Target, the FAD assembly factor SdhE: MQDDLETRRRRAAYRAAHRGTKEMDIVLGRYAEARLASMSPTELAVFERLLALPDPLLNQWFTQGSVVDAGEFAGLIDGLRAHHGLSQLAAGEGFETK

Starting binder, a nanobody: QVQLQESGGGLVQAGGSLRLSCAASGSIADADTATWYRQAPGKQREWVATMTRGGTLFYASSVEGRFTLSRDNAKNTVYLQMNSLKPEDTAVYYCNLNRDFDDYWGQGTQVTVSS

Computed backbone of the complex, before any changes:
Amino acid sequence: MQDDLETRRRRAAYRAAHRGTKEMDIVLGRYAEARLASMSPTELAVFERLLALPDPLLNQWFTQGSVVDAGEFAGLIDGLRAHHGLSQLAAGEGFETK
Amino acid sequence: QVQLQESGGGLVQAGGSLRLSCAASGSIADADTATWYRQAPGKQREWVATMTRGGTLFYASSVEGRFTLSRDNAKNTVYLQMNSLKPEDTAVYYCNLNRDFDDYWGQGTQVTVSS
């Protein structure tokens, strides 16, 4: 990677918050705002790859709970779930924990 | 600038197979993702399958186990092998490459599955 980490972080923050759907903008944008500064270069690289994935795939992981195998993204998805509590957009029955 | 051309669509009976190809005018090794979408008449475009640069594969639940995504970097081509086809798979199938957050689209190929 030729870009420095600060440039990569700013670009990732922008891309996380400008996906084109309110739900994905909120989920990814808030996570990015809270976590990007503390990500290691390895963590940032995984996040950058996640941001390149199509919204319907991300939606499936967050809204339908149909992720069978998220591969390298499993830890990141767990982090996103933890950041937004136990509820996800569609799969989150956010009512059970109150 | 990358141009994409899909091929391999056609008419097939339910239970049959088709292999779609997406040929790129340039290298696909740089792409961050390669994705197939489909759009049936009167419906919104539906995500089908995505391959990452590292070769990880993701499938929509409606096609998992029946469709297989692959690529040949030497031919700059992405493939979608479609088995056990159902009438609900009838759609125009579109290939997409994403490189550095720029999307490149093919023009689509028609797949029609008759009962």

The site centres on a mostly hydrophobic stretch of the target, Leu51 to Leu57, with Arg15, Trp61, Ala70 and Phe73 also taking part. The binder meets it with all three CDR loops and framework Trp47. Numbering is sequential along each chain, not an antibody scheme.

All structures and binding effects here are computed, not measured. Each mutant is made from, and compared with, the reference, meaning the best design so far. Mutations are always in the binder.

The first mutant changes aspartate 32 to glycine, threonine 35 to tyrosine and tyrosine 59 to methionine. The old residues graze target Ala52, Pro54 and Gln60, respectively. With these mutations, predicted affinity falls sharply. No reliable pose emerges; tyrosine may be too bulky beside Pro54.

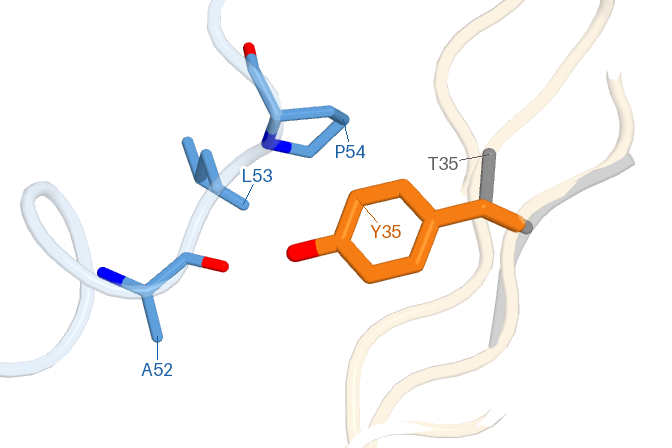
Threonine 35 to tyrosine, overlaid on the reference pose, with the old side chain gray, the new one orange, and target Ala52, Leu53 and Pro54 blue. Throughout, dashed lines are the polar contacts of just the one model drawn; only those that persist from model to model count as bonds in the text.

Threonine 50 to aspartate comes with phenylalanine 101 to glutamine. Thr50 rests on target Pro54, and Phe101 on target Arg15, Leu51 and Ala52. The pair produces far weaker predicted binding. The binder has no settled placement, plausibly because both mutations bring more polar groups against nonpolar surface.

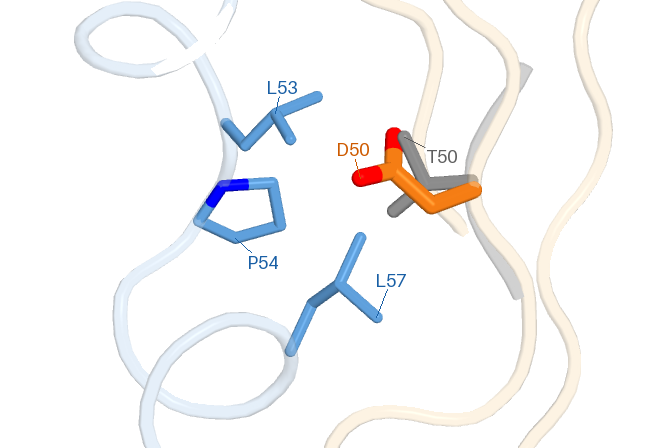
Threonine 50 to aspartate, overlaid on the reference pose near target Leu53, Pro54 and Leu57.

Next come threonine 50 to serine, phenylalanine 58 to leucine and aspartate 100 to glutamine. Thr50 meets target Pro54, Phe58 lies against target Leu57, Trp61, Ala70 and Phe73, and Asp100 forms a salt bridge with target Arg15. In the model, these render the binder much less sticky. Its position is uncertain; reduced packing and the lost charge pair could both contribute.

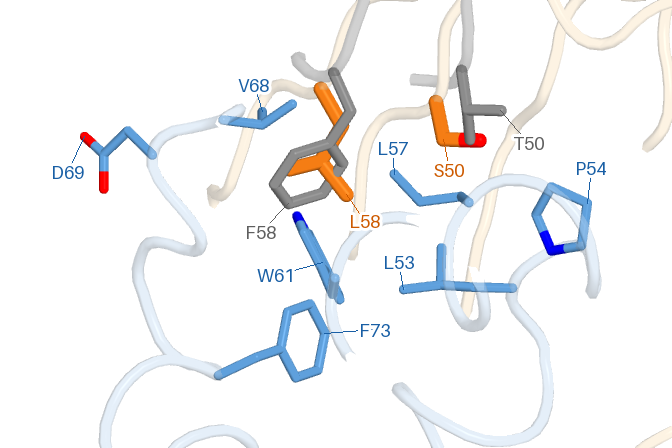
Phenylalanine 58 to leucine and threonine 50 to serine, with target Pro54, Leu57, Trp61 and Phe73.

Threonine 35 to valine and aspartate 100 to tryptophan alter a light contact with target Pro54 and the bridge to target Arg15. This sequence is predicted to bind far more loosely. No dependable complex results, perhaps because tryptophan cannot balance arginine's charge.

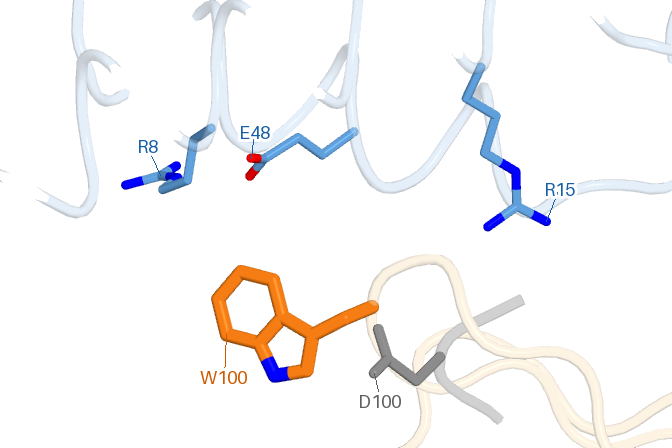
Aspartate 100 to tryptophan, with target Arg8, Arg15 and Glu48.

Another mutant combines alanine 34 to methionine, threonine 52 to valine and asparagine 98 to aspartate. Only Thr52 has a steady contact, brushing target Leu53. The combination is predicted to weaken binding. Val52 skims target Arg49, Leu53 and Phe73, and Asp98 just reaches target Ala52. An unpaired charge there may cost more than these contacts return.

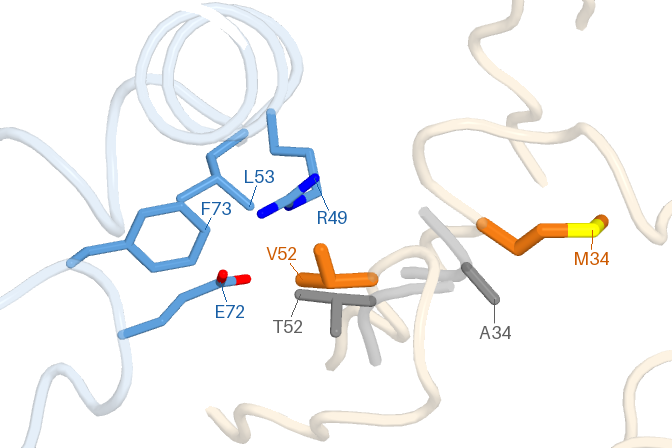
Threonine 52 to valine and alanine 34 to methionine, with target Arg49, Leu53 and Phe73.

Phenylalanine 58 to methionine and phenylalanine 101 to serine replace the rings lying by target Trp61 and Leu51, respectively. With both, modelled affinity drops steeply. The pose is unresolved, and presumably flexible methionine, small serine or both fail to replace a broad aromatic face.

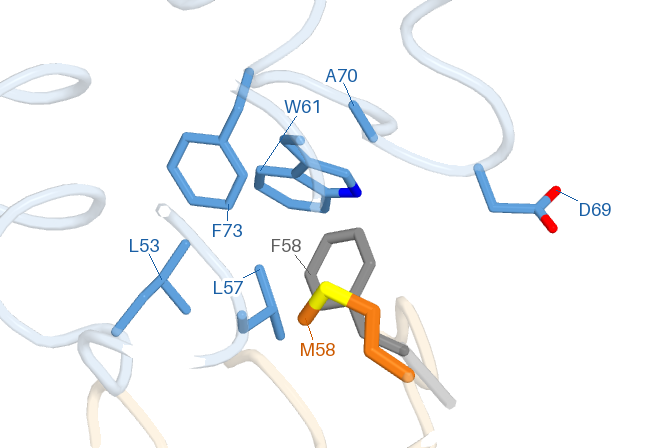
Phenylalanine 58 to methionine, with target Leu57, Trp61, Ala70 and Phe73.

Phenylalanine 58 to isoleucine and aspartate 100 to proline change the partners of the target's Trp61 patch and Arg15. What they produce is much weaker computed binding. The binder shifts: Ile58 holds target Leu57 and Trp61 but not Ala70 or Phe73, and Pro100 only grazes Arg15. Binder Thr52 picks up Phe73, while Phe101 loses its packing against target Arg15 and Leu51. Proline may distort CDR3 as well as removing the charge.

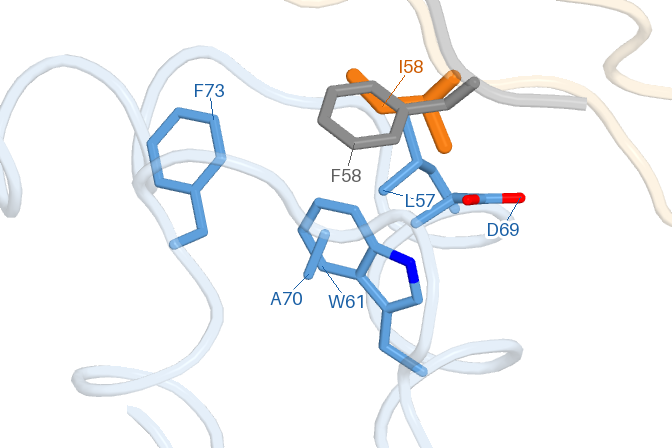
Phenylalanine 58 to isoleucine, with target Leu57, Trp61, Ala70 and Phe73.

Threonine 35 to lysine and phenylalanine 101 to glutamate affect contacts with target Pro54 and with target Arg15, Leu51 and Ala52. They leave the modelled binder far less sticky. No trustworthy pose appears, suggesting that any attraction to Arg15 cannot pay for placing charges against nonpolar residues.

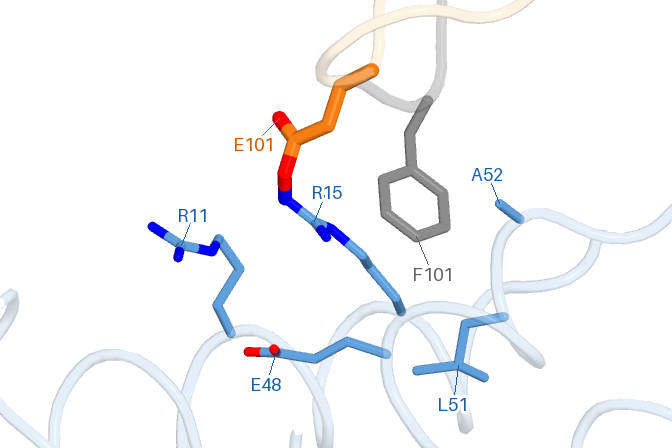
Phenylalanine 101 to glutamate, with target Arg15, Leu51 and Ala52.

Threonine 50 to serine and phenylalanine 101 to isoleucine trim the side chains covering target Pro54 and the Leu51 patch. The resulting sequence is expected to bind much more loosely. It finds no clear placement, so similar chemistry may be insufficient without matching size and shape.

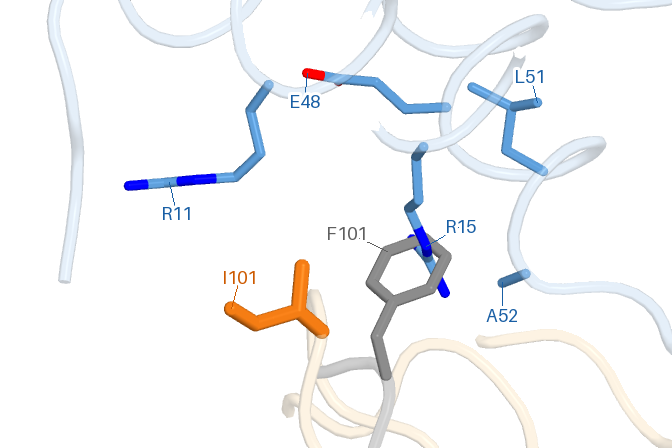
Phenylalanine 101 to isoleucine, with target Arg15, Leu51 and Ala52.

Aspartate 32 to glutamate, threonine 33 to alanine and tyrosine 59 to tryptophan come together. Thr33 sits against target Leu53, while the others brush target Ala52 and Gln60. The set is predicted to leave binding about unchanged, and the starting design remains the reference. Glu32 presses on Ala52 and Trp59 makes a backbone hydrogen bond to Gln60, but Ala33 only skims Ala52 and Leu53. Gains and losses may cancel.

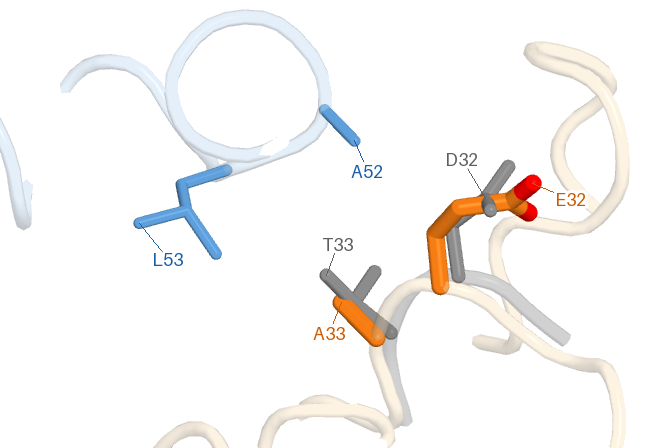
Threonine 33 to alanine and aspartate 32 to glutamate, with target Ala52 and Leu53.

Phenylalanine 58 to aspartate and aspartate 100 to glutamine replace the ring on the target's Trp61 patch and the bridge to its Arg15. With this pair, predicted affinity falls greatly. No pose is convincing; burying a carboxylate while losing a salt bridge is probably costly.

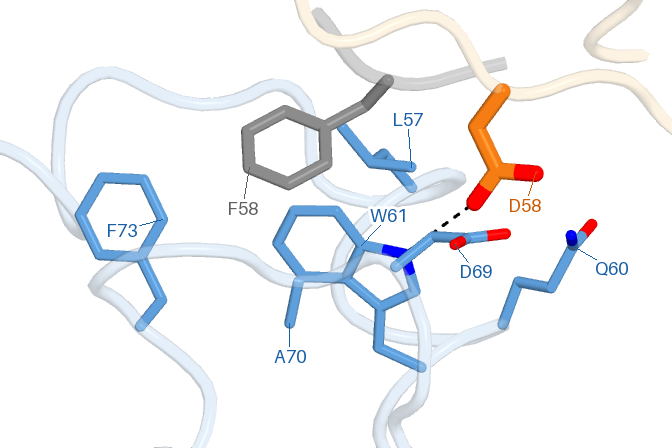
Phenylalanine 58 to aspartate, with target Leu57, Trp61 and Phe73.

Alanine 34 to methionine and threonine 56 to serine change residues with no consistent target contact. They produce tighter predicted binding, and this mutant becomes the reference. Neither new residue engages the target, though binder Ser61 gains a backbone hydrogen bond to target Gln60. The effect may be indirect, and since Met34 also appears in a weaker mutant, it cannot be credited alone.

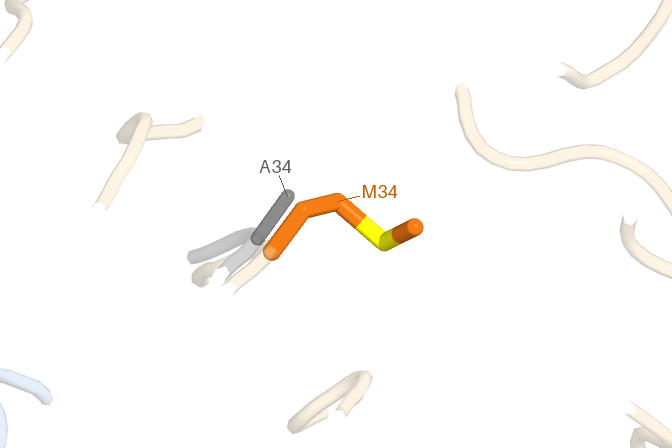
Alanine 34 to methionine, with no target residue close enough to draw.

Threonine 33 to leucine, threonine 50 to valine and phenylalanine 58 to lysine follow. Thr33 now grazes target Ala52 and Leu53, while the others cover target Pro54 and the Trp61 patch. By prediction, the changes make the binder much less sticky. Its placement is unreliable, and lysine's charge amid hydrophobic residues is one likely cause.

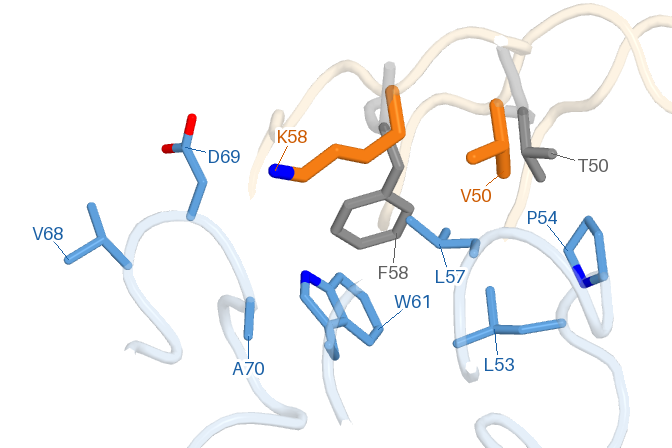
Phenylalanine 58 to lysine and threonine 50 to valine, with target Pro54, Leu57 and Trp61.

The next mutant carries aspartate 32 to leucine, threonine 35 to asparagine and arginine 53 to asparagine. Asp32 and Thr35 lightly touch target Ala52 and Pro54; Arg53 has no steady partner. This sequence is predicted to bind more tightly and becomes the reference. Leu32 packs against target Glu48 and Ala52, Asn53 leans on and hydrogen-bonds to target Arg49, and Asn35 still grazes Pro54. Binder Thr33 gains packing and a hydrogen bond at Ala52, and binder Tyr37 meets Pro54, although Tyr59 and Ser61 lose backbone bonds to target Gln60. Removing like charges near Glu48 and Arg49 may help.

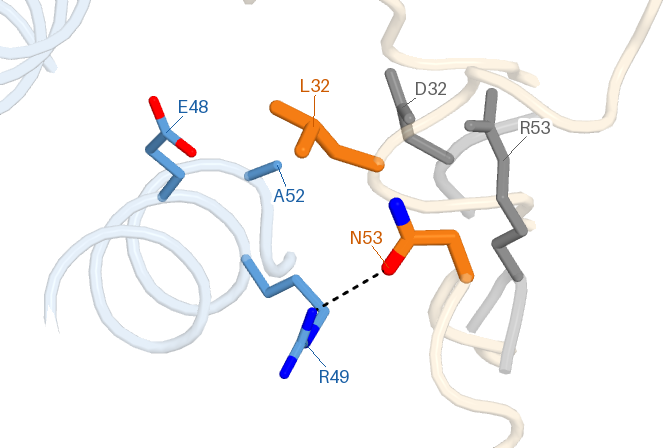
Aspartate 32 to leucine and arginine 53 to asparagine, with target Glu48, Arg49 and Ala52.

Leucine 57 to threonine and aspartate 103 to asparagine alter binder residues lacking steady target contacts. They are predicted to strengthen binding, and both are kept. Neither makes a lasting contact afterwards. Binder Tyr59 and Ser61 regain their bonds to target Gln60, while binder Leu32 and Tyr37 lose packing on target Glu48 and Pro54, and binder Thr52 loses a hydrogen bond to target Glu72. These contacts do not clearly explain the gain.

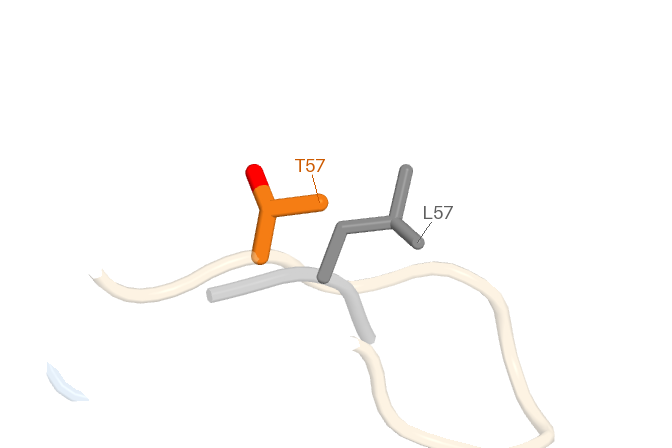
Binder leucine 57 to threonine, with no target residue close enough to draw.

Asparagine 35 to isoleucine, threonine 50 to glutamine and tyrosine 59 to serine come next. Asn35 brushes target Pro54, Thr50 rests on target Pro54 and Leu57, and Tyr59 has its backbone bond to target Gln60. With these mutations, computed affinity falls sharply, and the reference stands. No firm pose results; glutamine may be too long and polar for the space at Pro54.

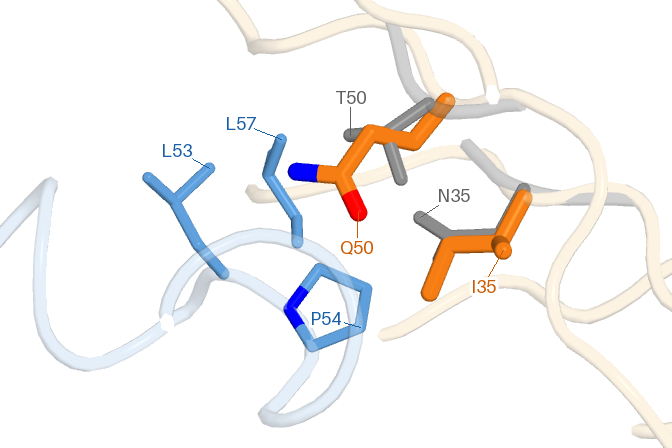
Threonine 50 to glutamine and asparagine 35 to isoleucine, overlaid on the reference pose near target Leu53, Pro54 and Leu57.

The best design carries Leu32, Met34, Asn35, Asn53, Ser56, Thr57 and Asn103. It has a confidently modelled interface and is predicted to bind far better than the start.

Its sequence: QVQLQESGGGLVQAGGSLRLSCAASGSIADALTMNWYRQAPGKQREWVATMTNGGSTFYASSVEGRFTLSRDNAKNTVYLQMNSLKPEDTAVYYCNLNRDFDNYWGQGTQVTVSS

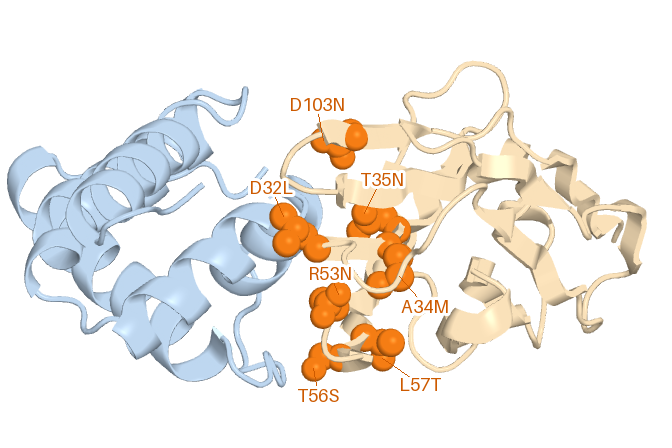
The final complex, with the target pale blue, the binder pale orange and side chains that differ from the start as orange spheres.

The predictions favor a binder with two aromatic anchors: Phe58 against target Leu57, Trp61, Ala70 and Phe73, and Phe101 against target Arg15, Leu51 and Ala52. Binder Trp47 and a compact Thr50 cover target Pro54 and Leu57. Target Ala52 suits packing from nonpolar Leu32 and small Thr33, with binder Asn98 hydrogen-bonding to its backbone. Binder positions 59 and 61 hold target Gln60 through backbone bonds, so placement may matter more there than side chain identity.

The predictions disfavor replacing Thr50, Phe58, Asp100 or Phe101. Every mutant that does so fares far worse, although none isolates a single mutation, and the Asp100 salt bridge is not among the final design's main contacts. Position 35 appears to suit a small, neutral, polar residue. The favored approach is to keep the anchors, avoid charges against the hydrophobic centre, and vary the surrounding loop positions, including those without direct contacts.